Recognition of a pyrophosphokinase surface loop by a minibinder

A proline, flanked by a histidine and a leucine in a surface loop, marks the centre of this site on 2-amino-4-hydroxy-6-hydroxymethyldihydropteridine pyrophosphokinase from a Marinimicrobia bacterium. The complexes described here are computed models, and every binding outcome is a prediction drawn from them, not a measurement.

Target sequence: MTEPIQAFLSLGSNLGDPASQIHSALNKMRNHPLISVERLSALYRTEPVDAPGQSDFINCAVELFTDLNPESLLAVCLEIEEQSGRIRSGKKNAPRTLDIDIIFYGDVQLDTNTLRIPHPRYMNRRFVLEPLAEIAPNFICPDTGFTSAEALNRCGDRSRVELLESEVLA

Starting binder, a helical protein of 68 residues: QYRAFYTLEEVIEQLLKMLIEFMKQGHPGAKELYEEMIRYLEEGKDKAEIIRYFKRKIYSRKFREQVR

Predicted starting complex, target first:
Amino acid sequence: MTEPIQAFLSLGSNLGDPASQIHSALNKMRNHPLISVERLSALYRTEPVDAPGQSDFINCAVELFTDLNPESLLAVCLEIEEQSGRIRSGKKNAPRTLDIDIIFYGDVQLDTNTLRIPHPRYMNRRFVLEPLAEIAPNFICPDTGFTSAEALNRCGDRSRVELLESEVLA
Amino acid sequence: QYRAFYTLEEVIEQLLKMLIEFMKQGHPGAKELYEEMIRYLEEGKDKAEIIRYFKRKIYSRKFREQVR
Repeated sequence: MTEPIQAFLSLGSNLGDPASQIHSALNKMRNHPLISVERLSALYRTEPVDAPGQSDFINCAVELFTDLNPESLLAVCLEIEEQSGRIRSGKKNAPRTLDIDIIFYGDVQLDTNTLRIPHPRYMNRRFVLEPLAEIAPNFICPDTGFTSAEALNRCGDRSRVELLESEVLA
Repeated sequence: QYRAFYTLEEVIEQLLKMLIEFMKQGHPGAKELYEEMIRYLEEGKDKAEIIRYFKRKIYSRKFREQVR
């Protein structure tokens, strides 16, 4: 019987009622028998990075423990996105009802055709690093050896990330 | 295999099955936790609260270390 794995996710939405979309996704995660949500960041209002003219995003970070392997965790995340009405388009950075990214899965470093962990762009995404450093400032990023707080301090992304309010535990 | 969506009843059923599996593997605390979960259900406690409470215990380091 194996130890459950600590994982960190980043959630984001900029369509409809983004806070409601994130809350719904968190409820679905909480209602998964193999996922134990440990900690949630506050919600942040964030500037769209590569999508000029789009509305601001709402983002947060989630710490969880899971018995799912990385591919199964991804599959659950993708199904939650699908349920929220994710729009499939050929446009990078099109508006999204809900976006769920796996940032870390324990100390695993994985690079396959379907899944890259740590997330390949997290070091340059302030909207990932701000919420992550809020809930896990001392977590060691397995690819760099930096703590999450150090990764945030080194982040070159200057996009606006504003604390919106404290996340109320559901 | 990988379901994203469960009813509260289904989650409870799966958590009870996990505790039974821990008992089969000789976990020293699994029986007591299973019996406690049954008591919460019989007392009519809120299902979402039951899930949150027992899942936190099942996934705790203290509980998982006892499997060794």

The binder's first and third helices meet the target loop around Pro33. Its N-terminal loop reaches the target helix bearing Val76, Glu79 and Ile80, while its C-terminal end lies by the target's first few residues. Each variant is made from, and compared with, the best design so far, called the parent.

(1) The Tyr2Trp, Arg52Met, Val67Phe variant is predicted to bind about as well as the parent. In the N-terminal loop, Trp2 rests on target Leu34 and Leu68, whereas tyrosine lies against Ala75. Near the other terminus, Phe67 keeps valine's contact with target Met1, and position 52 in helix 3 has no steady partner in either form. The larger rings bring no evident gain and are not kept.

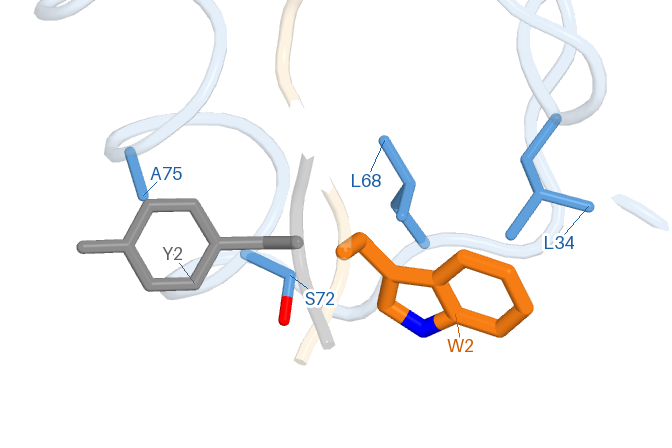
Tyr2Trp beside target Leu34, Leu68, Ser72 and Ala75, with the old side chain gray, the new one orange and target residues blue. Throughout, dashed lines are the polar contacts of just the one model drawn; the text goes by what most predictions agree on, which may be fewer bonds.

(2) The Tyr6Phe substitution leaves predicted affinity essentially unchanged. Either ring at this loop position lies against target His32 and Pro33, which suggests that the hydroxyl contributes little. Elsewhere, binder Arg52 comes near the like charge of target Arg30. Tyr6 stays.

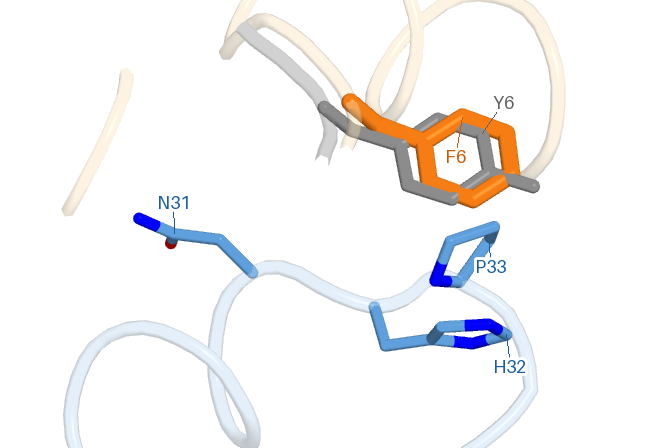
Tyr6Phe with target Asn31, His32 and Pro33.

(3) On this prediction, Val11Thr would make binding stronger. Valine in helix 1 sits against target Asn31 and Pro33. Threonine, nearly the same shape, keeps both contacts and adds hydrogen bonds to the backbone and side chain of Asn31, a likely source of the gain. Binder Tyr6 also acquires a backbone hydrogen bond to Asn31 and binder Leu15 meets Pro33, although Arg52 again approaches target Arg30. This variant becomes the parent.

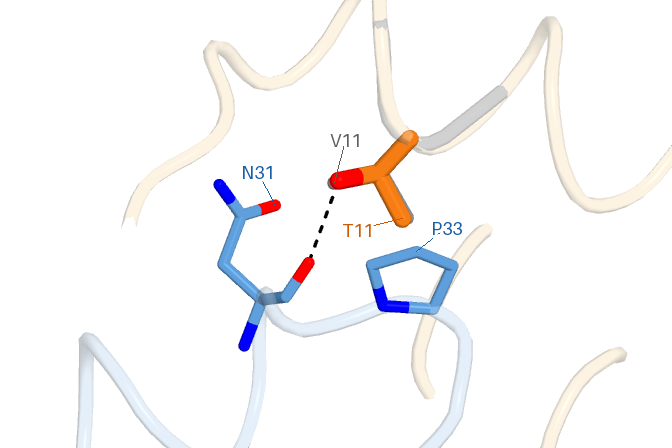
Val11Thr with target Asn31 and Pro33.

(4) The Arg3Lys, Thr11Met, Arg52Met variant is modelled as a far weaker binder than the parent. Lys3 preserves a backbone hydrogen bond to target His32, and Met52 removes the charge near target Arg30. Met11 touches target Asn31, His32 and Pro33 but gives up threonine's hydrogen bonds, while binder Ala4, Leu15 and Lys55 lose contact with target Val76, Pro33 and Ser36, respectively. The long side chain at 11 may unseat the binder, though its effect is not isolated.

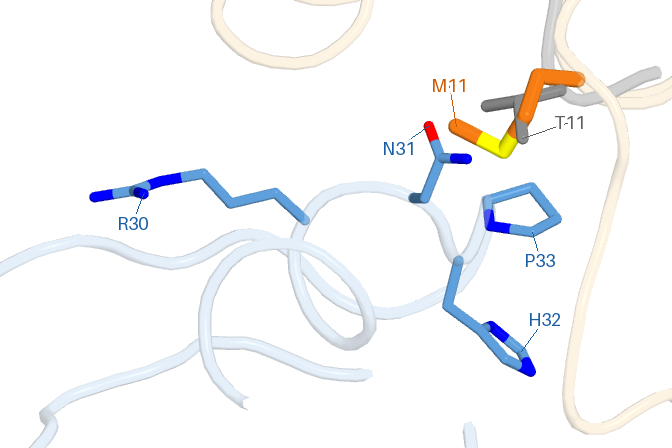
Thr11Met with target Arg30, Asn31, His32 and Pro33.

(5) Together, Gln14Phe, Ile38Val and Leu41Val boost predicted affinity. Gln14 in helix 1 touches only target Pro33, whereas phenylalanine covers Leu34 as well, matching a nonpolar ring to a nonpolar patch. Positions 38 and 41 in helix 2 make no lasting target contact before or after, but could act through the binder's fold, so the ring cannot take sole credit. All three substitutions are carried forward.

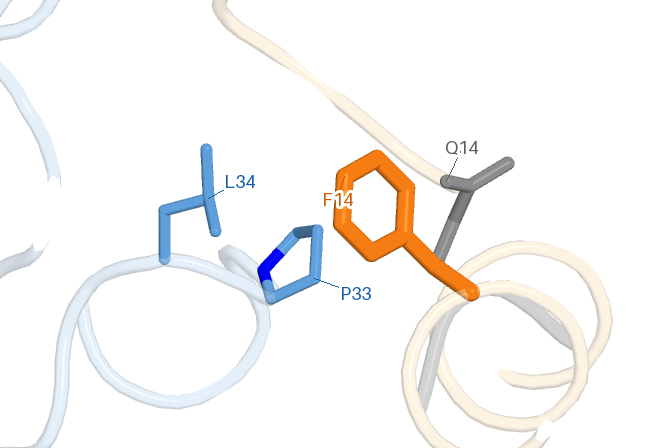
Gln14Phe with target Pro33 and Leu34.

(6) Thr7Asn, Leu8Thr and Lys55Leu would, by prediction, make binding far weaker, and no reliable complex emerges. In the parent, Thr7 and Leu8 only graze target Asn31, but Lys55 in helix 3 hydrogen bonds to the backbone of target Arg30, His32 and Ile35. An ammonium group suits such a cluster of carbonyl oxygens. Leucine's side chain offers them no donor, which plausibly accounts for much of the loss.

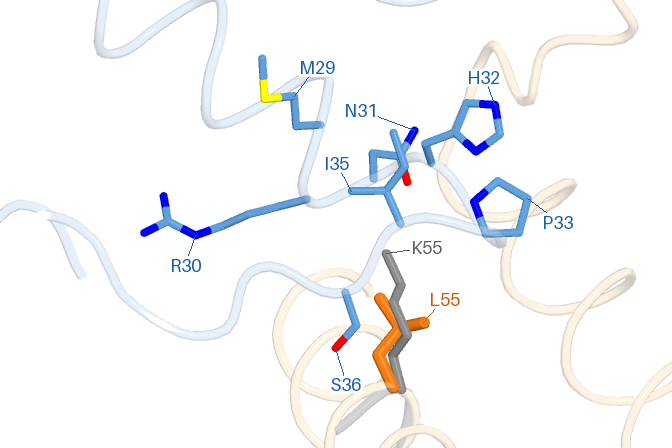
Lys55Leu laid onto the parent's pose, with target Arg30, His32, Ile35 and neighbours.

(7) The Phe5Met, Phe22Trp, Tyr59Glu variant is expected to bind far more weakly than the parent, and its placement is uncertain. The parent's Phe5 lies on target Lys28, Glu79, Ile80 and Gln83, and its Phe22 on Met1. Tyr59 in helix 3 nestles among target Pro4, Leu34, Ser36, Phe65, Thr66 and Asp67, hydrogen bonding to Asp67 and the Pro33 backbone. Glutamate would forfeit that ring and bring a negative charge near Asp67, although the other substitutions may also contribute.

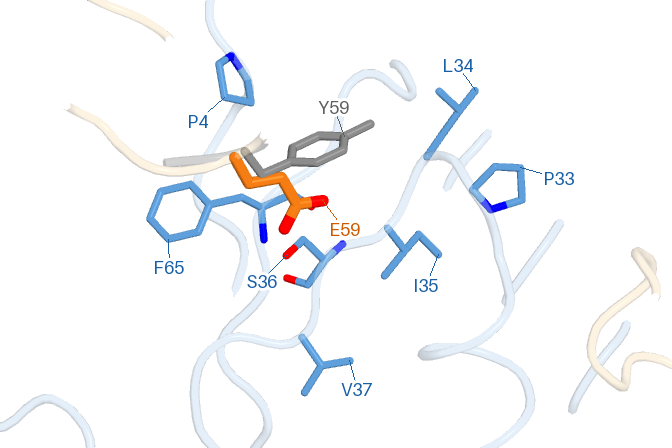
Tyr59Glu laid onto the parent's pose, with target Pro4, Leu34, Ser36, Phe65 and neighbours.

(8) The Ala4Ile, Tyr6Arg and Met18Ile substitutions severely compromise computed affinity, leaving no dependable bound structure. In the parent, Ala4 fits against target Val76 and Glu79, Tyr6 covers target His32 and Pro33, and Met18 in helix 1 reaches target Leu34. Crowding at 4, loss of the ring at 6 and branching at 18 are all possible causes, and cannot be separated here.

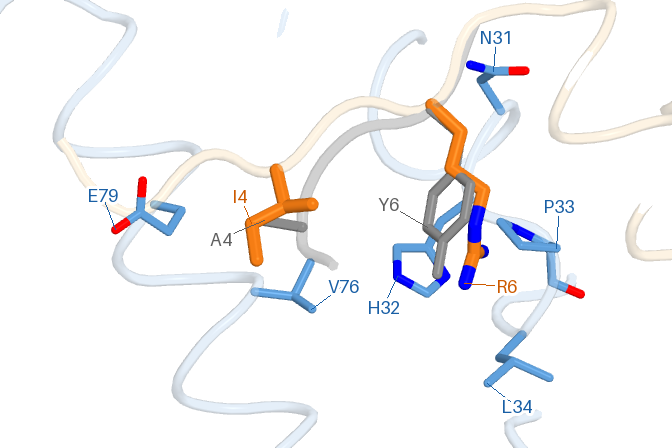
Tyr6Arg and Ala4Ile laid onto the parent's pose, with target Asn31 to Leu34, Val76 and Glu79.

(9) On this prediction, Leu8Gln would make little difference to binding. Both side chains, early in helix 1, merely brush target Asn31, so the new amide apparently finds no useful partner. Binder Gln25 loses contact with target Met1 at no evident cost. The parent is retained.

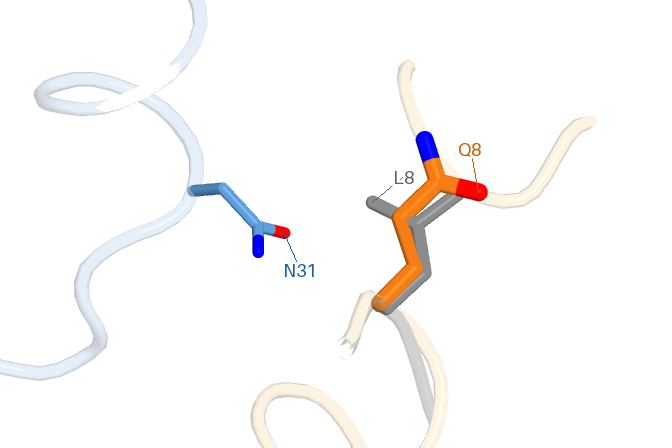
Leu8Gln with target Asn31.

(10) The Tyr59Arg, Arg64Met, Val67Tyr variant is predicted to be a far weaker binder, with no well-defined position on the target. The parent's Arg64, in helix 4, forms a salt bridge with target Asp67, hydrogen bonds to the Thr2 backbone and leans on Pro4. Methionine can replace neither polar interaction, and with Tyr59 also gone, target Asp67 loses both of these partners. That seems more consequential than the change at binder Val67, which touches only target Met1.

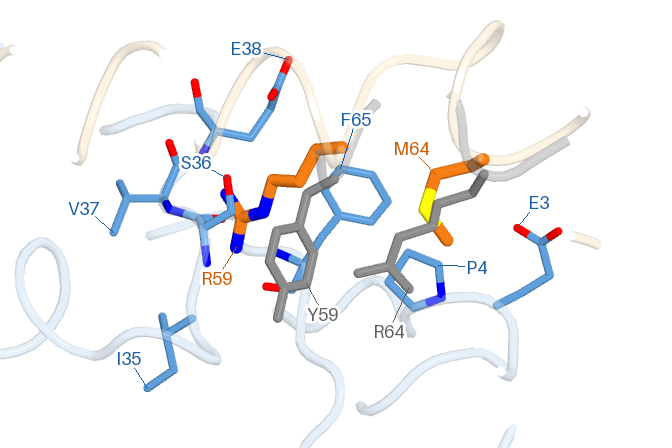
Tyr59Arg and Arg64Met laid onto the parent's pose, with target Glu3, Pro4, Ser36, Phe65 and neighbours.

(11) The Phe5Tyr, Phe14Trp and Arg56Ser substitutions reduce modelled affinity. Trp14 still covers target Pro33 and Leu34, but Tyr5 loses phenylalanine's steady hold on target Lys28, Glu79, Ile80 and Gln83, perhaps because its hydroxyl fits poorly there. In helix 3, Ser56 trades arginine's salt bridge with target Glu38 for a glancing contact with Ser36. Either loss could explain the decline.

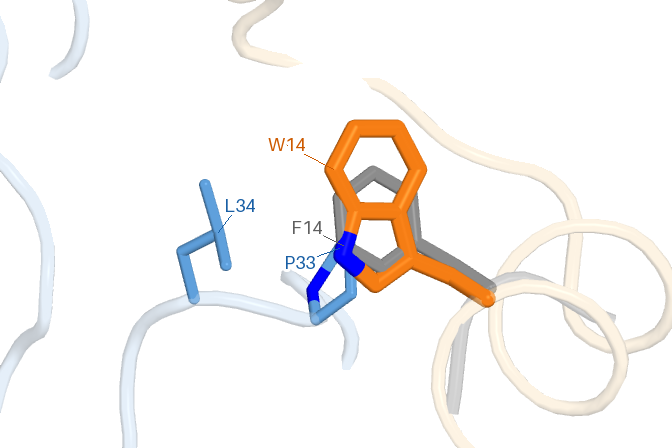
Phe14Trp with target Pro33 and Leu34.

(12) Leu8Ile would leave predicted binding about the same. Isoleucine, like leucine and glutamine, only skims target Asn31. Position 8 appears to lie at the rim of the interface, where branching and polarity matter little, and leucine remains.

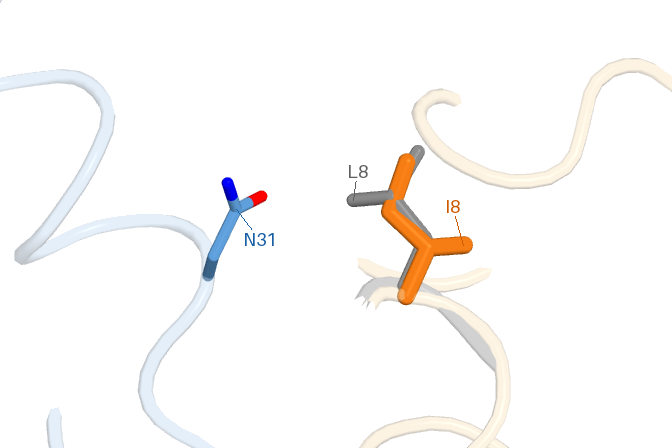
Leu8Ile with target Asn31.

(13) The Tyr2Met, Lys55Met, Arg64Ile variant is computed to bind far more weakly than the parent and cannot be placed with confidence. Tyr2 in the parent rests on target Leu34 and Leu68, a nonpolar contact that methionine might imitate. Met55, however, approaches lysine's length without its donor group for the target backbone, and Ile64 cannot pair with target Asp67. These polar losses are the likelier explanation.

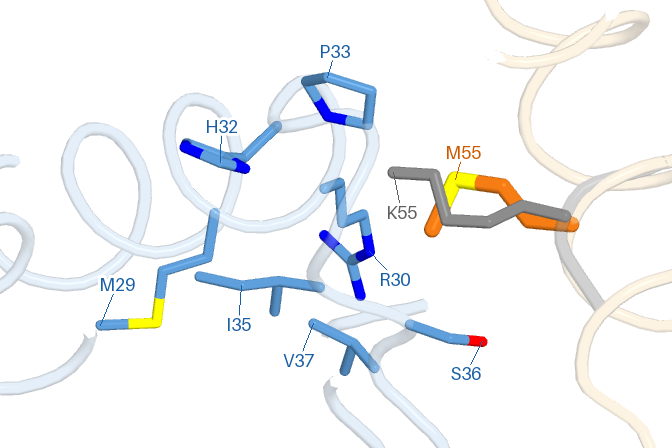
Lys55Met laid onto the parent's pose, with target Arg30, His32, Ile35 and neighbours.

(14) Combining Phe5Glu, Met18His and Tyr59Thr sharply lowers predicted affinity and yields no trustworthy complex. Glu5 would put an acid where a ring lies beside target Glu79 and Ile80, and His18 a polar group against target Leu34. Thr59 keeps a hydroxyl but probably lacks tyrosine's reach to target Asp67. Any of these could contribute.

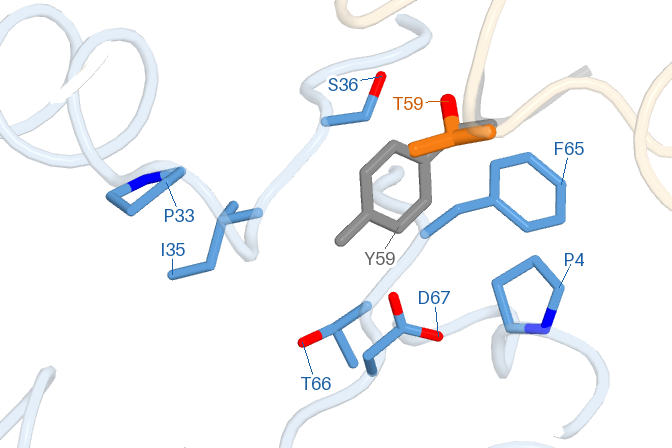
Tyr59Thr laid onto the parent's pose, with target Pro4, Ser36, Phe65, Asp67 and neighbours.

(15) On this prediction, Leu8Met, Glu21Ala and Lys55Glu would make binding far weaker, with the bound arrangement unresolved. In the parent's first helix, Leu8 is peripheral and Glu21 has no steady target partner. Suspicion therefore falls on the charge reversal at 55, which would present a carboxylate to the backbone oxygens of target Arg30, His32 and Ile35.

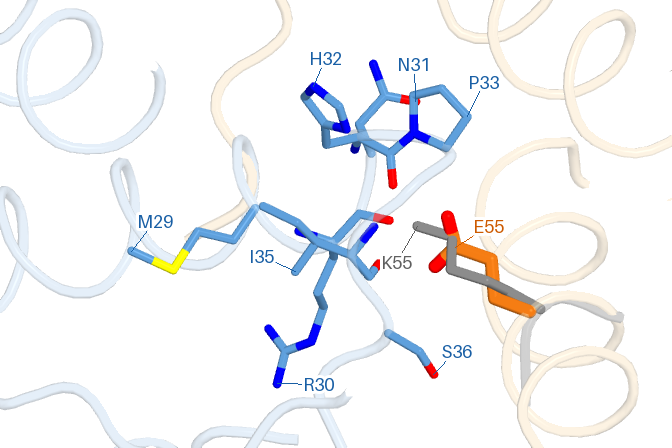
Lys55Glu laid onto the parent's pose, with target Met29 to Pro33, Ile35 and Ser36.

(16) The Leu8Asn, Tyr59Val, Arg64Ser variant is modelled as a much weaker binder, without a reliable docking position. Leu8 has little contact to lose, whereas Tyr59 and Arg64 both engage target Pro4 and Asp67 in the parent. Valine and serine are presumably too short to fill that space, and neither supplies the phenol or the positive charge that suits the aspartate.

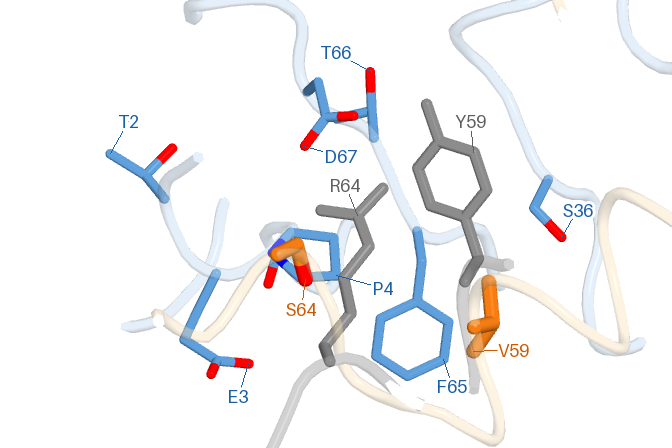
Tyr59Val and Arg64Ser laid onto the parent's pose, with target Thr2, Pro4, Phe65, Asp67 and neighbours.

(17) The Arg3Pro, Lys24Glu and Glu65Ser substitutions boost computed affinity. Pro3 retains the backbone hydrogen bond to target His32, and position 24 in helix 1 still has no steady partner. Ser65 in helix 4 drops a faint contact with target Glu3, and binder Gln25 slips from target Met1. These contacts do not explain the gain, though proline may stiffen the loop and removing Glu65 may ease repulsion. All three enter the parent.

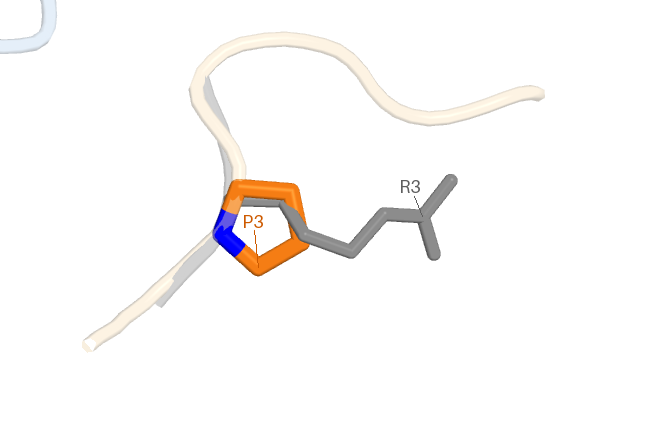
Arg3Pro, with no target residue close enough to be drawn.

(18) Met18Leu would, by prediction, make binding weaker. In this parent, methionine extends from helix 1 to both Met1 and Leu34 of the target, while leucine retains only Met1. Since both side chains are hydrophobic, the difference probably lies in the reach and flexibility of the unbranched chain. Met18 stays.

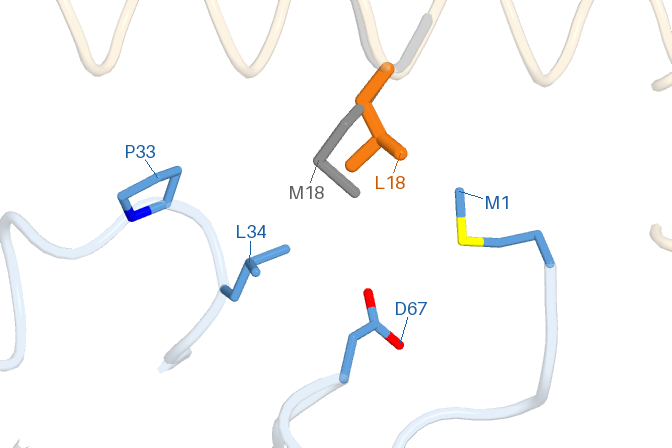
Met18Leu with target Met1, Pro33, Leu34 and Asp67.

(19) The Glu21Leu, Gln25Pro, Arg64Trp variant is expected to bind far more weakly than the parent, and no convincing complex is found. The parent's Glu21 now lies against target Met1, which Gln25 scarcely reaches. Proline may distort helix 1, while tryptophan cannot reproduce the salt bridge from Arg64 to target Asp67 and may crowd Thr2 and Pro4. None of the three is kept.

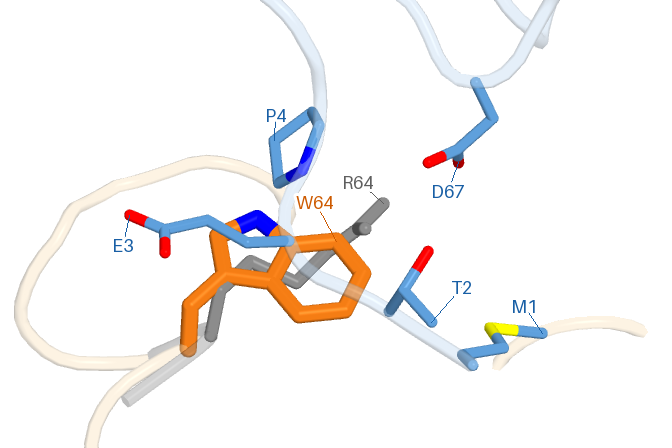
Arg64Trp laid onto the parent's pose, with target Met1 to Pro4 and Asp67.

The best design is variant 17, which is predicted to bind far better than the starting binder and has a confidently modelled interface. It carries Arg3Pro, Val11Thr, Gln14Phe, Lys24Glu, Ile38Val, Leu41Val and Glu65Ser.

Final sequence: QYPAFYTLEETIEFLLKMLIEFMEQGHPGAKELYEEMVRYVEEGKDKAEIIRYFKRKIYSRKFRSQVR

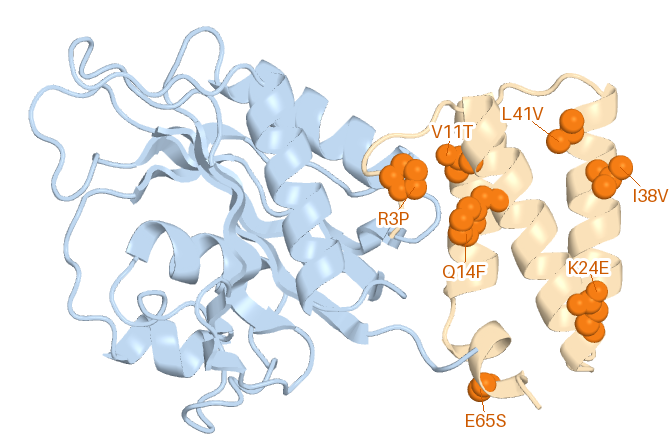
The final complex, with the target pale blue, the binder pale orange and side chains that differ from the start as orange spheres.

The predictions favor a binder that covers the nonpolar face of the target's Pro33 loop and hydrogen bonds to its edges. The clearest preferences, each isolated by a single substitution, are a small hydroxyl-bearing threonine at binder position 11 for target Asn31 and a flexible methionine at 18 spanning target Met1 and Leu34. Aromatic rings at 6 and 14 complete the cover, with tyrosine or phenylalanine serving at 6.

Combined substitutions also point, less directly, to lysine at 55 for the target loop's backbone, tyrosine at 59 and arginine at 64 for target Pro4 and Asp67, and phenylalanine at 5 for the helical surface around target Ile80. Binder positions 2, 8 and 67 allow some variation. The models argue against a long nonpolar side chain at 11, branching at 18, added polarity at 5, nonpolar or acidic residues at 55, and loss of the ring at 59 or the positive charge at 64.